A binder to this site on a WLM domain-containing protein from a viral metagenome faced a mixed chemical problem. It had to cover hydrophobic side chains on helices, strands and loops while accommodating the histidines, charged residues and backbone groups among them.

The target sequence was: MWPVALLGAGVALAYASTRGVANITEVKSRTDGKVCKVQNLPDKQQACERLAEVRQNLDKLMQKYRDDTASAADPRVKVLLDRYNPDNMCENDINADSTSYSENKGDKIVVCLRDKAPPYKLVDTNTIMFVVLHEMAHLMTTTIGHTPEFWTNFKRILQDAVSVGVYTPVNYDRSPTSYCGMTILSTPI

The starting binder was a nanobody: QWQLVESGGGLVQAGGSLRLSCTASGFTLSDYPTGWYRQTAGNEREWVAFIFPSGRTVYADSVKGRFTISRDNAKNTVYLQMNSLKPEDTAVYYCATYDLEEMRIISWGQGTPVTVSS

Predicted structure:
């Protein structure tokens, strides 16, 4: 699991949770008609549309893999296609998780959609795509952690996302980007 | 074991200057992106500046033109020169070392408080 170190102050996080910011609610996307599980905040409809946009982008990437004969035959892509389930994608609980991750076997993809501090502004789609593609690379990878195998897969999936038009490369080592209490300083591409 | 020790924090009037130092032991500082974060009450730590192994530097927009990060490899030390300080620069400043392969901070200092009074 990617997020290891972002434990907020226990009392402050517990207090915020009891004030209603921890509840996940279901919202229907106007973009794709599907349900989003997002934090119950005043901008929950906008958060749902952001999550729906991410789902649509990932679906385009997965369709590219299904349509390309070489990719469809690749065992690592087959594992990704088998495990990918956009219907189980949801926003993280502000108290439980600090960043995006997938649960065991890819059954659930938990995504951080907004800043951890007021006014809890929604993260731009391209930054979310970088982080979600990082999680997809773990699903393709047999070794645990950030091994050479992982970096090869992460580089590949980012390049493929660029070619499909669902991700725009960012030079993070020249434009460091905050994401949910962490800093993105590098990219394999 | 890896350690980062900060010094140089304190109280300063607005418009003043302060220089923070962070000395590493147990590893070579110049092998990693190293930089400064700051934290105000009720907020998460935010990055301020980084210096990369190559010597290249980056700054948060809020401090550009006022703060300068530098490194002395012989002393295994990174510095943050803070000029034209504003009350909103009041925070606890943390030295941190980033691992590019793990994409996370792997070592933190204990923090040095900086207070900028009007």
């Amino acid at each position: 699991m990617w997020p290891v170190a972002l434990l907020g102050a226990g009392v402050a996080l517990a207090y915020a949770s009891t004030r209603g910011v921890a509840n996940i609610t279901e919202v229907k996307s106007r973009t794709d008609g599907k349900v989003c599980k997002v934090q119950n905040l005043p901008d929950k409809q906008q958060a749902c549309e952001r999550l729906a946009e991410v789902r649509q982008n990932l679906d385009k990437l997965m369709q590219k893999y299904r349509d390309d004969t070489a990719s469809a035959a690749d065992p690592r892509v087959k594992v990704l296609l088998d495990r990918y389930n956009p219907d189980n994608m949801c926003e993280n609980d502000i108290n439980a998780d600090s960043t995006s991750y997938s649960e065991n076997k890819g059954d659930k993809i938990v995504v951080c959609l907004r800043d951890k501090a007021p006014p809890y502004k929604l993260v731009d789609t391209n930054t979310i795509m970088f982080v979600v593609l990082h999680e997809m690379a773990h699903l393709m990878t047999t070794t645990i952690g950030h091994t050479p195998e992982f970096w090869t897969n992460f580089k590949r999936i980012l390049q493929d996302a660029v070619s499909v038009g669902v991700y725009t490369p960012v030079n993070y080592d020249r434009s460091p980007t905050s994401y949910c209490g962490m800093t993105i300083l590098s990219t394999p591409i | 074991q890896w350690q980062l020790v900060e010094s140089g924090g304190g109280l300063v009037q607005a418009g003043g200057s302060l220089r923070l130092s962070c000395t590493a032991s147990g590893f070579t500082l110049s092998d990693y992106p190293t930089g400064w974060y700051r934290q105000t009450a009720g907020n998460e730590r935010e990055w301020v500046a980084f210096i990369f192994p190559s010597g290249r530097t980056v700054y948060a927009d809020s401090v550009k033109g006022r703060f300068t990060i530098s490194r002395d490899n012989a002393k295994n030390t990174v510095y943050l020169q803070m000029n034209s300080l504003k009350p909103e620069d009041t925070a606890v400043y943390y030295c941190a070392t980033y691992d590019l392969e793990e994409m996370r901070i792997i070592s933190w200092g204990q923090g040095t408080p900086v207070t900028v009074s009007s």

Numbering runs sequentially along each chain, not by an antibody scheme. All structures and binding outcomes here were predicted by computation, and none was measured in an experiment.

In the starting model, framework residues Y37 and W47 met target T183, and CDR2 lay against target D173, R174, P176 and L185. CDR3 reached from target T183 and L185 to the helical residues F130, H134 and W151. Each round mutated the current lead, the best design up to that point.

Round 1 introduced F52R/E102R/M103L, and predicted binding was stronger. In CDR2, F52 had only rested against target D173, whereas arginine added a salt bridge to it and hydrogen bonds to the target backbone at D173 and L185. In CDR3, R102 gave up glutamate's hydrogen bond to target H146 and merely grazed H134 and H138. Binder L103 still met target F130 and H134 but exchanged W151 for M182. No single mutation could be credited, and all three were carried forward.

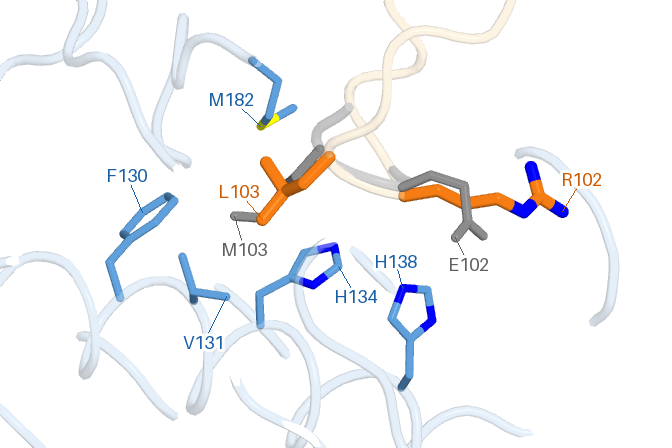
M103L and E102R are shown near target F130, V131, H134, H138 and M182, with old side chains in gray overlaid on the new pose, new ones in orange and target residues in blue. Dashes in these pictures mark polar contacts in a single prediction; some don't hold up in repeat predictions, and the text doesn't count them.

In round 2, E101D gave a poorer predicted binder. This CDR3 residue kept its backbone hydrogen bonds to target H134 and H138, but its packing shifted from H138 and F150 to G145 and H146, with new hydrogen bonds to H146. Binder L103 also lost contact with target F130. The shorter side chain may have sacrificed more packing than its new bonds repaid.

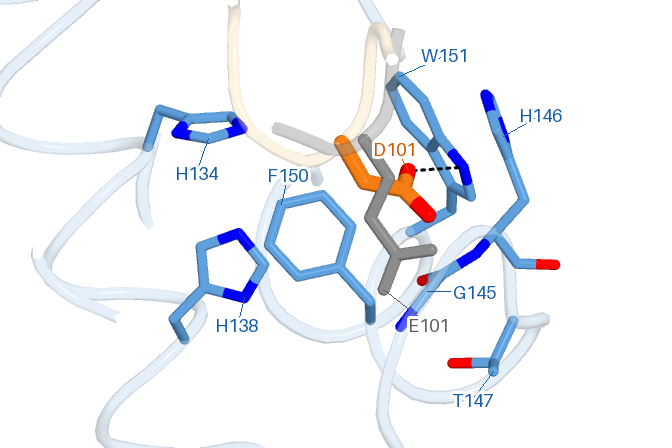
E101D is shown with target H134, H138, G145, H146 and F150.

Y98K, in round 3, was predicted to impair binding severely. The CDR3 tyrosine had lain against target M182, T183 and L185 and hydrogen-bonded to the T183 backbone. With lysine, the complex could not be modelled reliably, plausibly because a charge was costly to bury on this largely nonpolar patch.

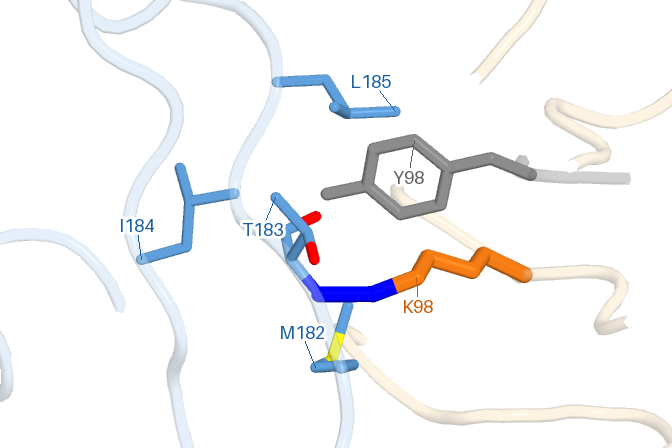
Y98K is shown beside target M182, T183, I184 and L185.

Round 4 combined Y32N/V58D/R102L, which was far inferior by the score. In the current lead, Y32 of CDR1 had no stable target contact, R102 made only glancing ones, and V58 of CDR2 sat against target P176. Placing a carboxylate against proline was a possible cause, but the mutations were not separated and no dependable binding geometry emerged.

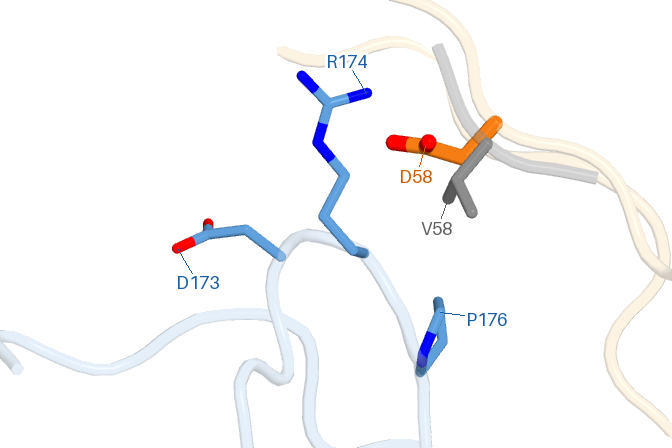
V58D is shown with target D173, R174 and P176.

With R52Y in round 5, predicted binding was much weaker. Tyrosine kept the hydrogen bond to the target L185 backbone and leaned on that residue, but lost all of arginine's contacts with target D173. Those contacts appeared to matter in this background, even though binder R56 gained a bond to the D173 backbone.

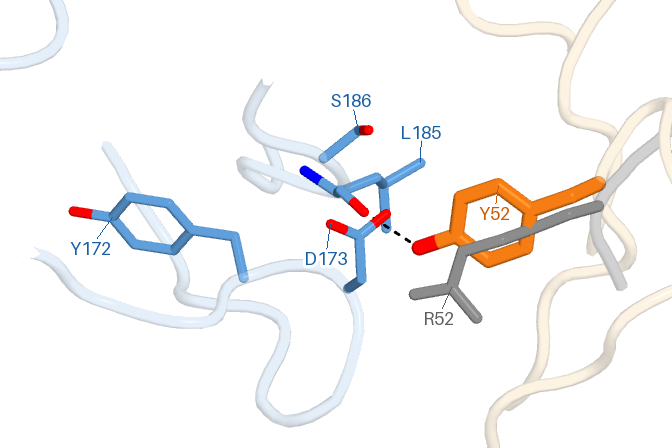
R52Y is shown among target Y172, D173, L185 and S186.

Round 6 tested E101M, which was inferior by the score. Methionine preserved the backbone hydrogen bonds and the packing against target H138 and F150, and also reached G145 and H146. The contacts alone did not explain the decline.

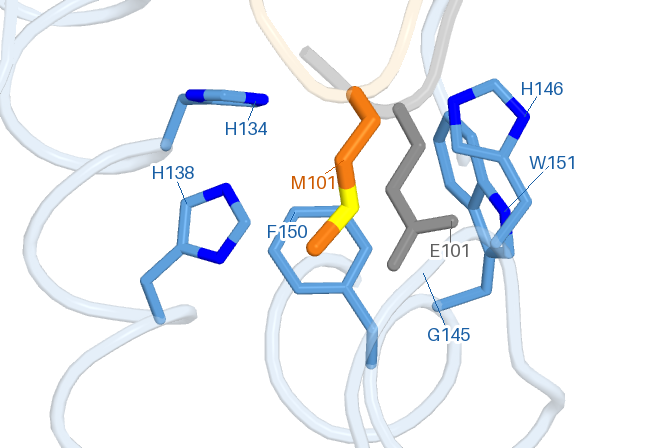
E101M is shown with target H134, H138, G145, H146 and F150.

R104K, in round 7, left predicted binding essentially unchanged and was not retained. The CDR3 arginine had only brushed target S100, Y101 and M182, and lysine brushed M182 alone. Exchanging one positive side chain for another probably mattered little at so peripheral a position.

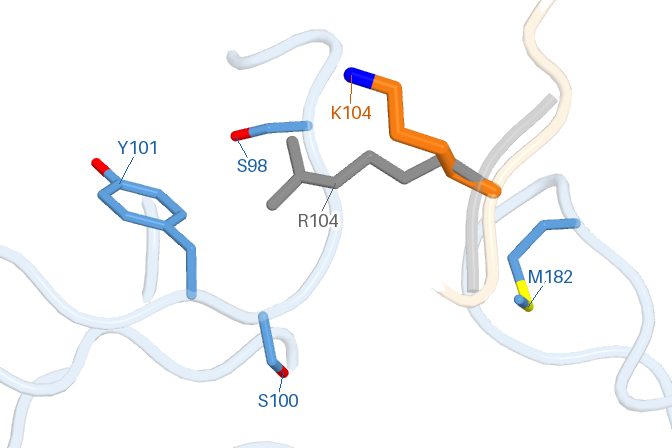
R104K is shown near target S98, S100, Y101 and M182.

In round 8, P33H/V58F/E101S produced a far poorer predicted binder. Binder P33 had lain just within reach of target L185, V58 against target P176, and E101 against target H138 and F150. The variant could not be placed on the target with confidence. Crowding by the two larger residues and lost packing at the serine were both possible causes.

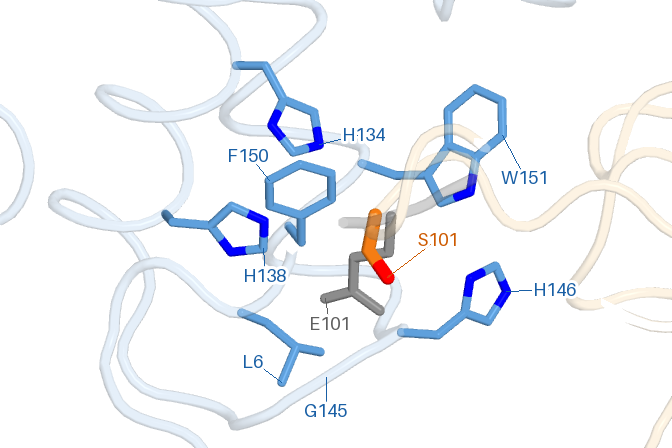
E101S is shown with target H134, H138, H146, F150 and W151.

Round 9 made the CDR3 mutation L100E, which was predicted to improve binding. Like leucine, glutamate lay against target W151, but it also hydrogen-bonded to target S186, and binder P33 settled onto target L185. Its methylene groups apparently preserved the nonpolar contact while its tip found a polar partner. L100E joined the current lead.

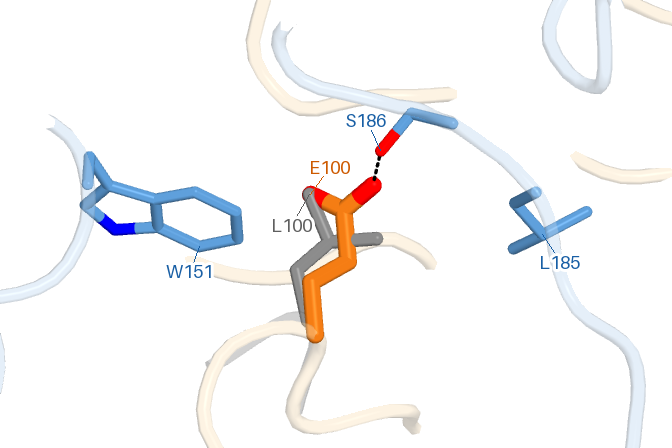
L100E is shown beside target W151, L185 and S186.

P33A/R52L/E101Y followed in round 10, and predicted binding was weaker. Binder A33 and L52 scarcely reached target L185, and the salt bridge and hydrogen bonds of R52 disappeared. Binder Y101 kept its backbone bonds but lost glutamate's hydrogen bond to target H146 and its contact with W151. Any of these losses could have contributed.

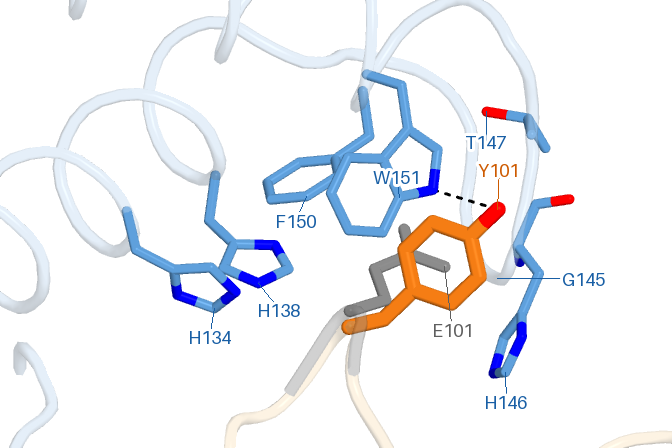
E101Y is shown with target H134, H138, H146, F150 and W151.

Round 11 applied R52Y to the lead now carrying E100, and the result was inferior by the score. Tyrosine touched target D173 and L185 and bonded to the L185 backbone, but lacked the salt bridge and hydrogen bond to D173. Binder Y37 also lost its bond to the target T183 backbone. New bonds from binder R56 and Y98 to the target backbone seemingly did not compensate.

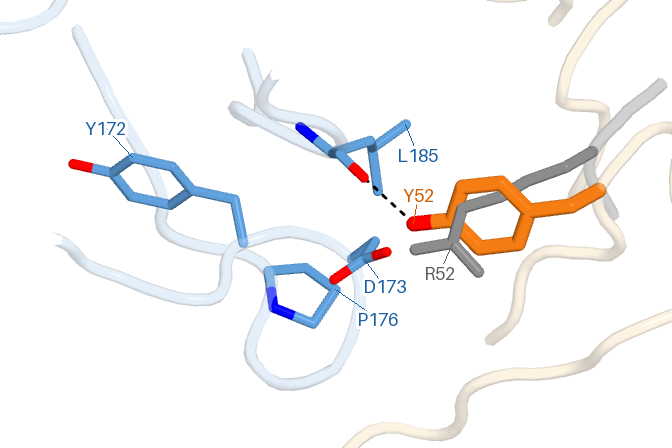
R52Y is shown with target Y172, D173, P176 and L185.

Round 12 brought together R52G/Y98R/R102G, which was predicted to impair binding greatly. No reliable model of the complex resulted. The glycines removed one side chain that had paired with target D173 and another that had skimmed H134 and G145, while arginine put a charge where tyrosine had covered target M182 and L185. That charge recalled Y98K, though its share of the loss could not be isolated.

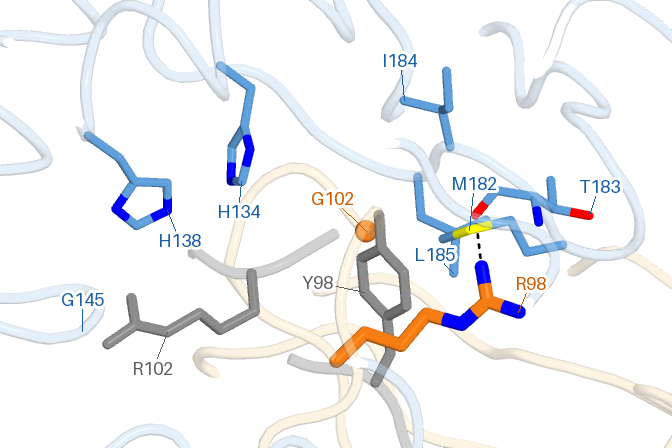
Y98R and R102G are shown with target H134, H138, G145, M182, T183 and L185.

In round 13, Y98L yielded a better predicted binder and was carried forward. Leucine kept the contacts with target M182 and L185 while giving up those with T183, including the hydrogen bond. Together with the lysine result, this suggested that the position depended more on nonpolar fit than on hydrogen bonding.

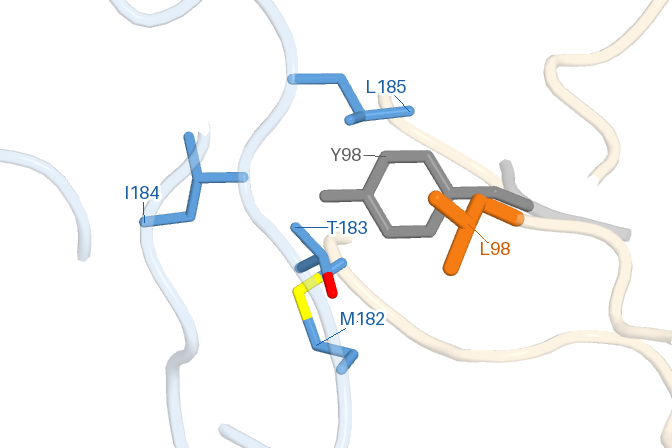
Y98L is shown against target M182, T183, I184 and L185.

Round 14 returned to R52Y, now alongside L98, and predicted binding stayed about the same, so arginine remained. Tyrosine bonded to the target L185 backbone and rested on that residue but lost target D173, while binder R56 traded its own D173 salt bridge for a backbone bond. Binder E44 gained a bond to the target K116 backbone. These contacts did not clearly explain why a previously costly mutation was now tolerated.

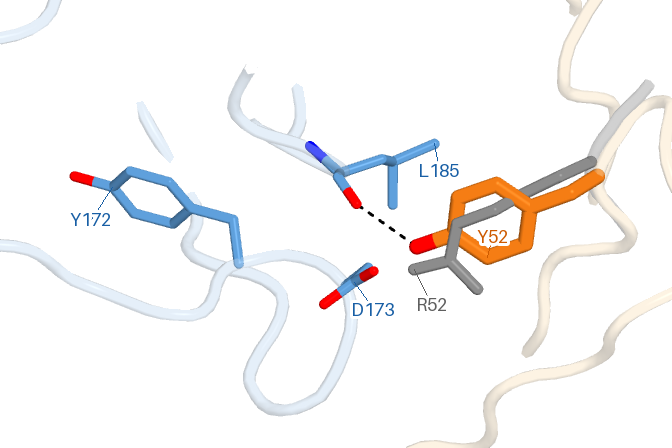
R52Y is shown near target Y172, D173 and L185.

R52T, in round 15, was roughly equivalent by the score and was not adopted. Threonine made no lasting target contact, but binder R56 moved against target D173 and bonded to the backbone at D173 and L185. This neighbouring arginine may have taken over much of the role of R52.

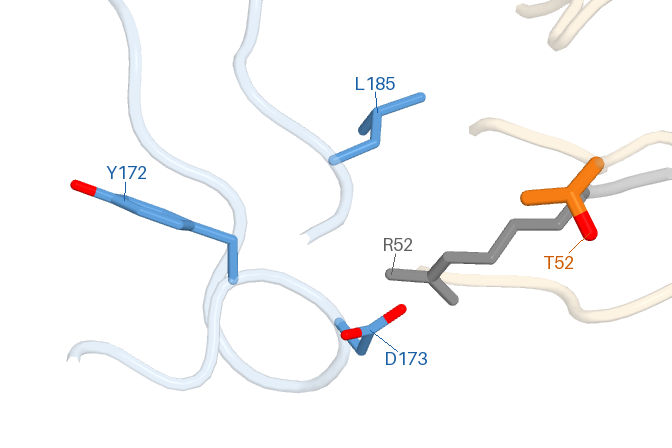
R52T is shown with target Y172, D173 and L185.

The best design overall was the lead from round 13, carrying F52R/Y98L/L100E/E102R/M103L. It was a far better predicted binder than the starting nanobody, and its interface was modelled with confidence.

Its sequence was: QWQLVESGGGLVQAGGSLRLSCTASGFTLSDYPTGWYRQTAGNEREWVAFIRPSGRTVYADSVKGRFTISRDNAKNTVYLQMNSLKPEDTAVYYCATLDEERLRIISWGQGTPVTVSS

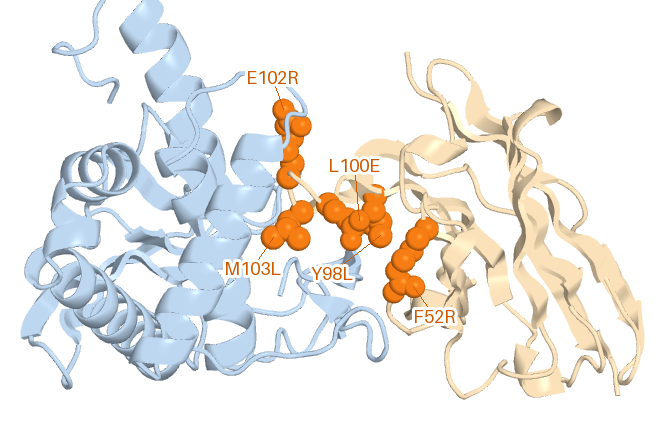
The whole final complex is shown with the target in pale blue, the binder in pale orange and the side chains that differ from the start as orange spheres.

Overall, the predictions favored nonpolar cover over target M182 and L185, supplied by binder P33, F50, L98, L103 and I105. Leucine was the best residue tried at position 98, and both variants with a positive charge there fared very badly. Nearby, binder Y37 hydrogen-bonded to target T183, while W47 and V58 covered target P176. Charged or bulky replacements for V58 appeared only in much poorer designs, though always with other mutations.

Around that patch, the predictions favored side chains that combined packing with polar bonds. Glutamate at binder position 100 spanned target W151 and S186. At position 101, whose backbone held target H134 and H138, glutamate met H146 and F150, and neither shortening it nor making it nonpolar helped. Target D173 was paired with binder arginines at positions 52 and 56, although R52 became replaceable once L98 was present. The modelled results therefore argued for keeping an arginine within reach of D173, preserving both glutamates, and avoiding a positive charge against M182 and L185.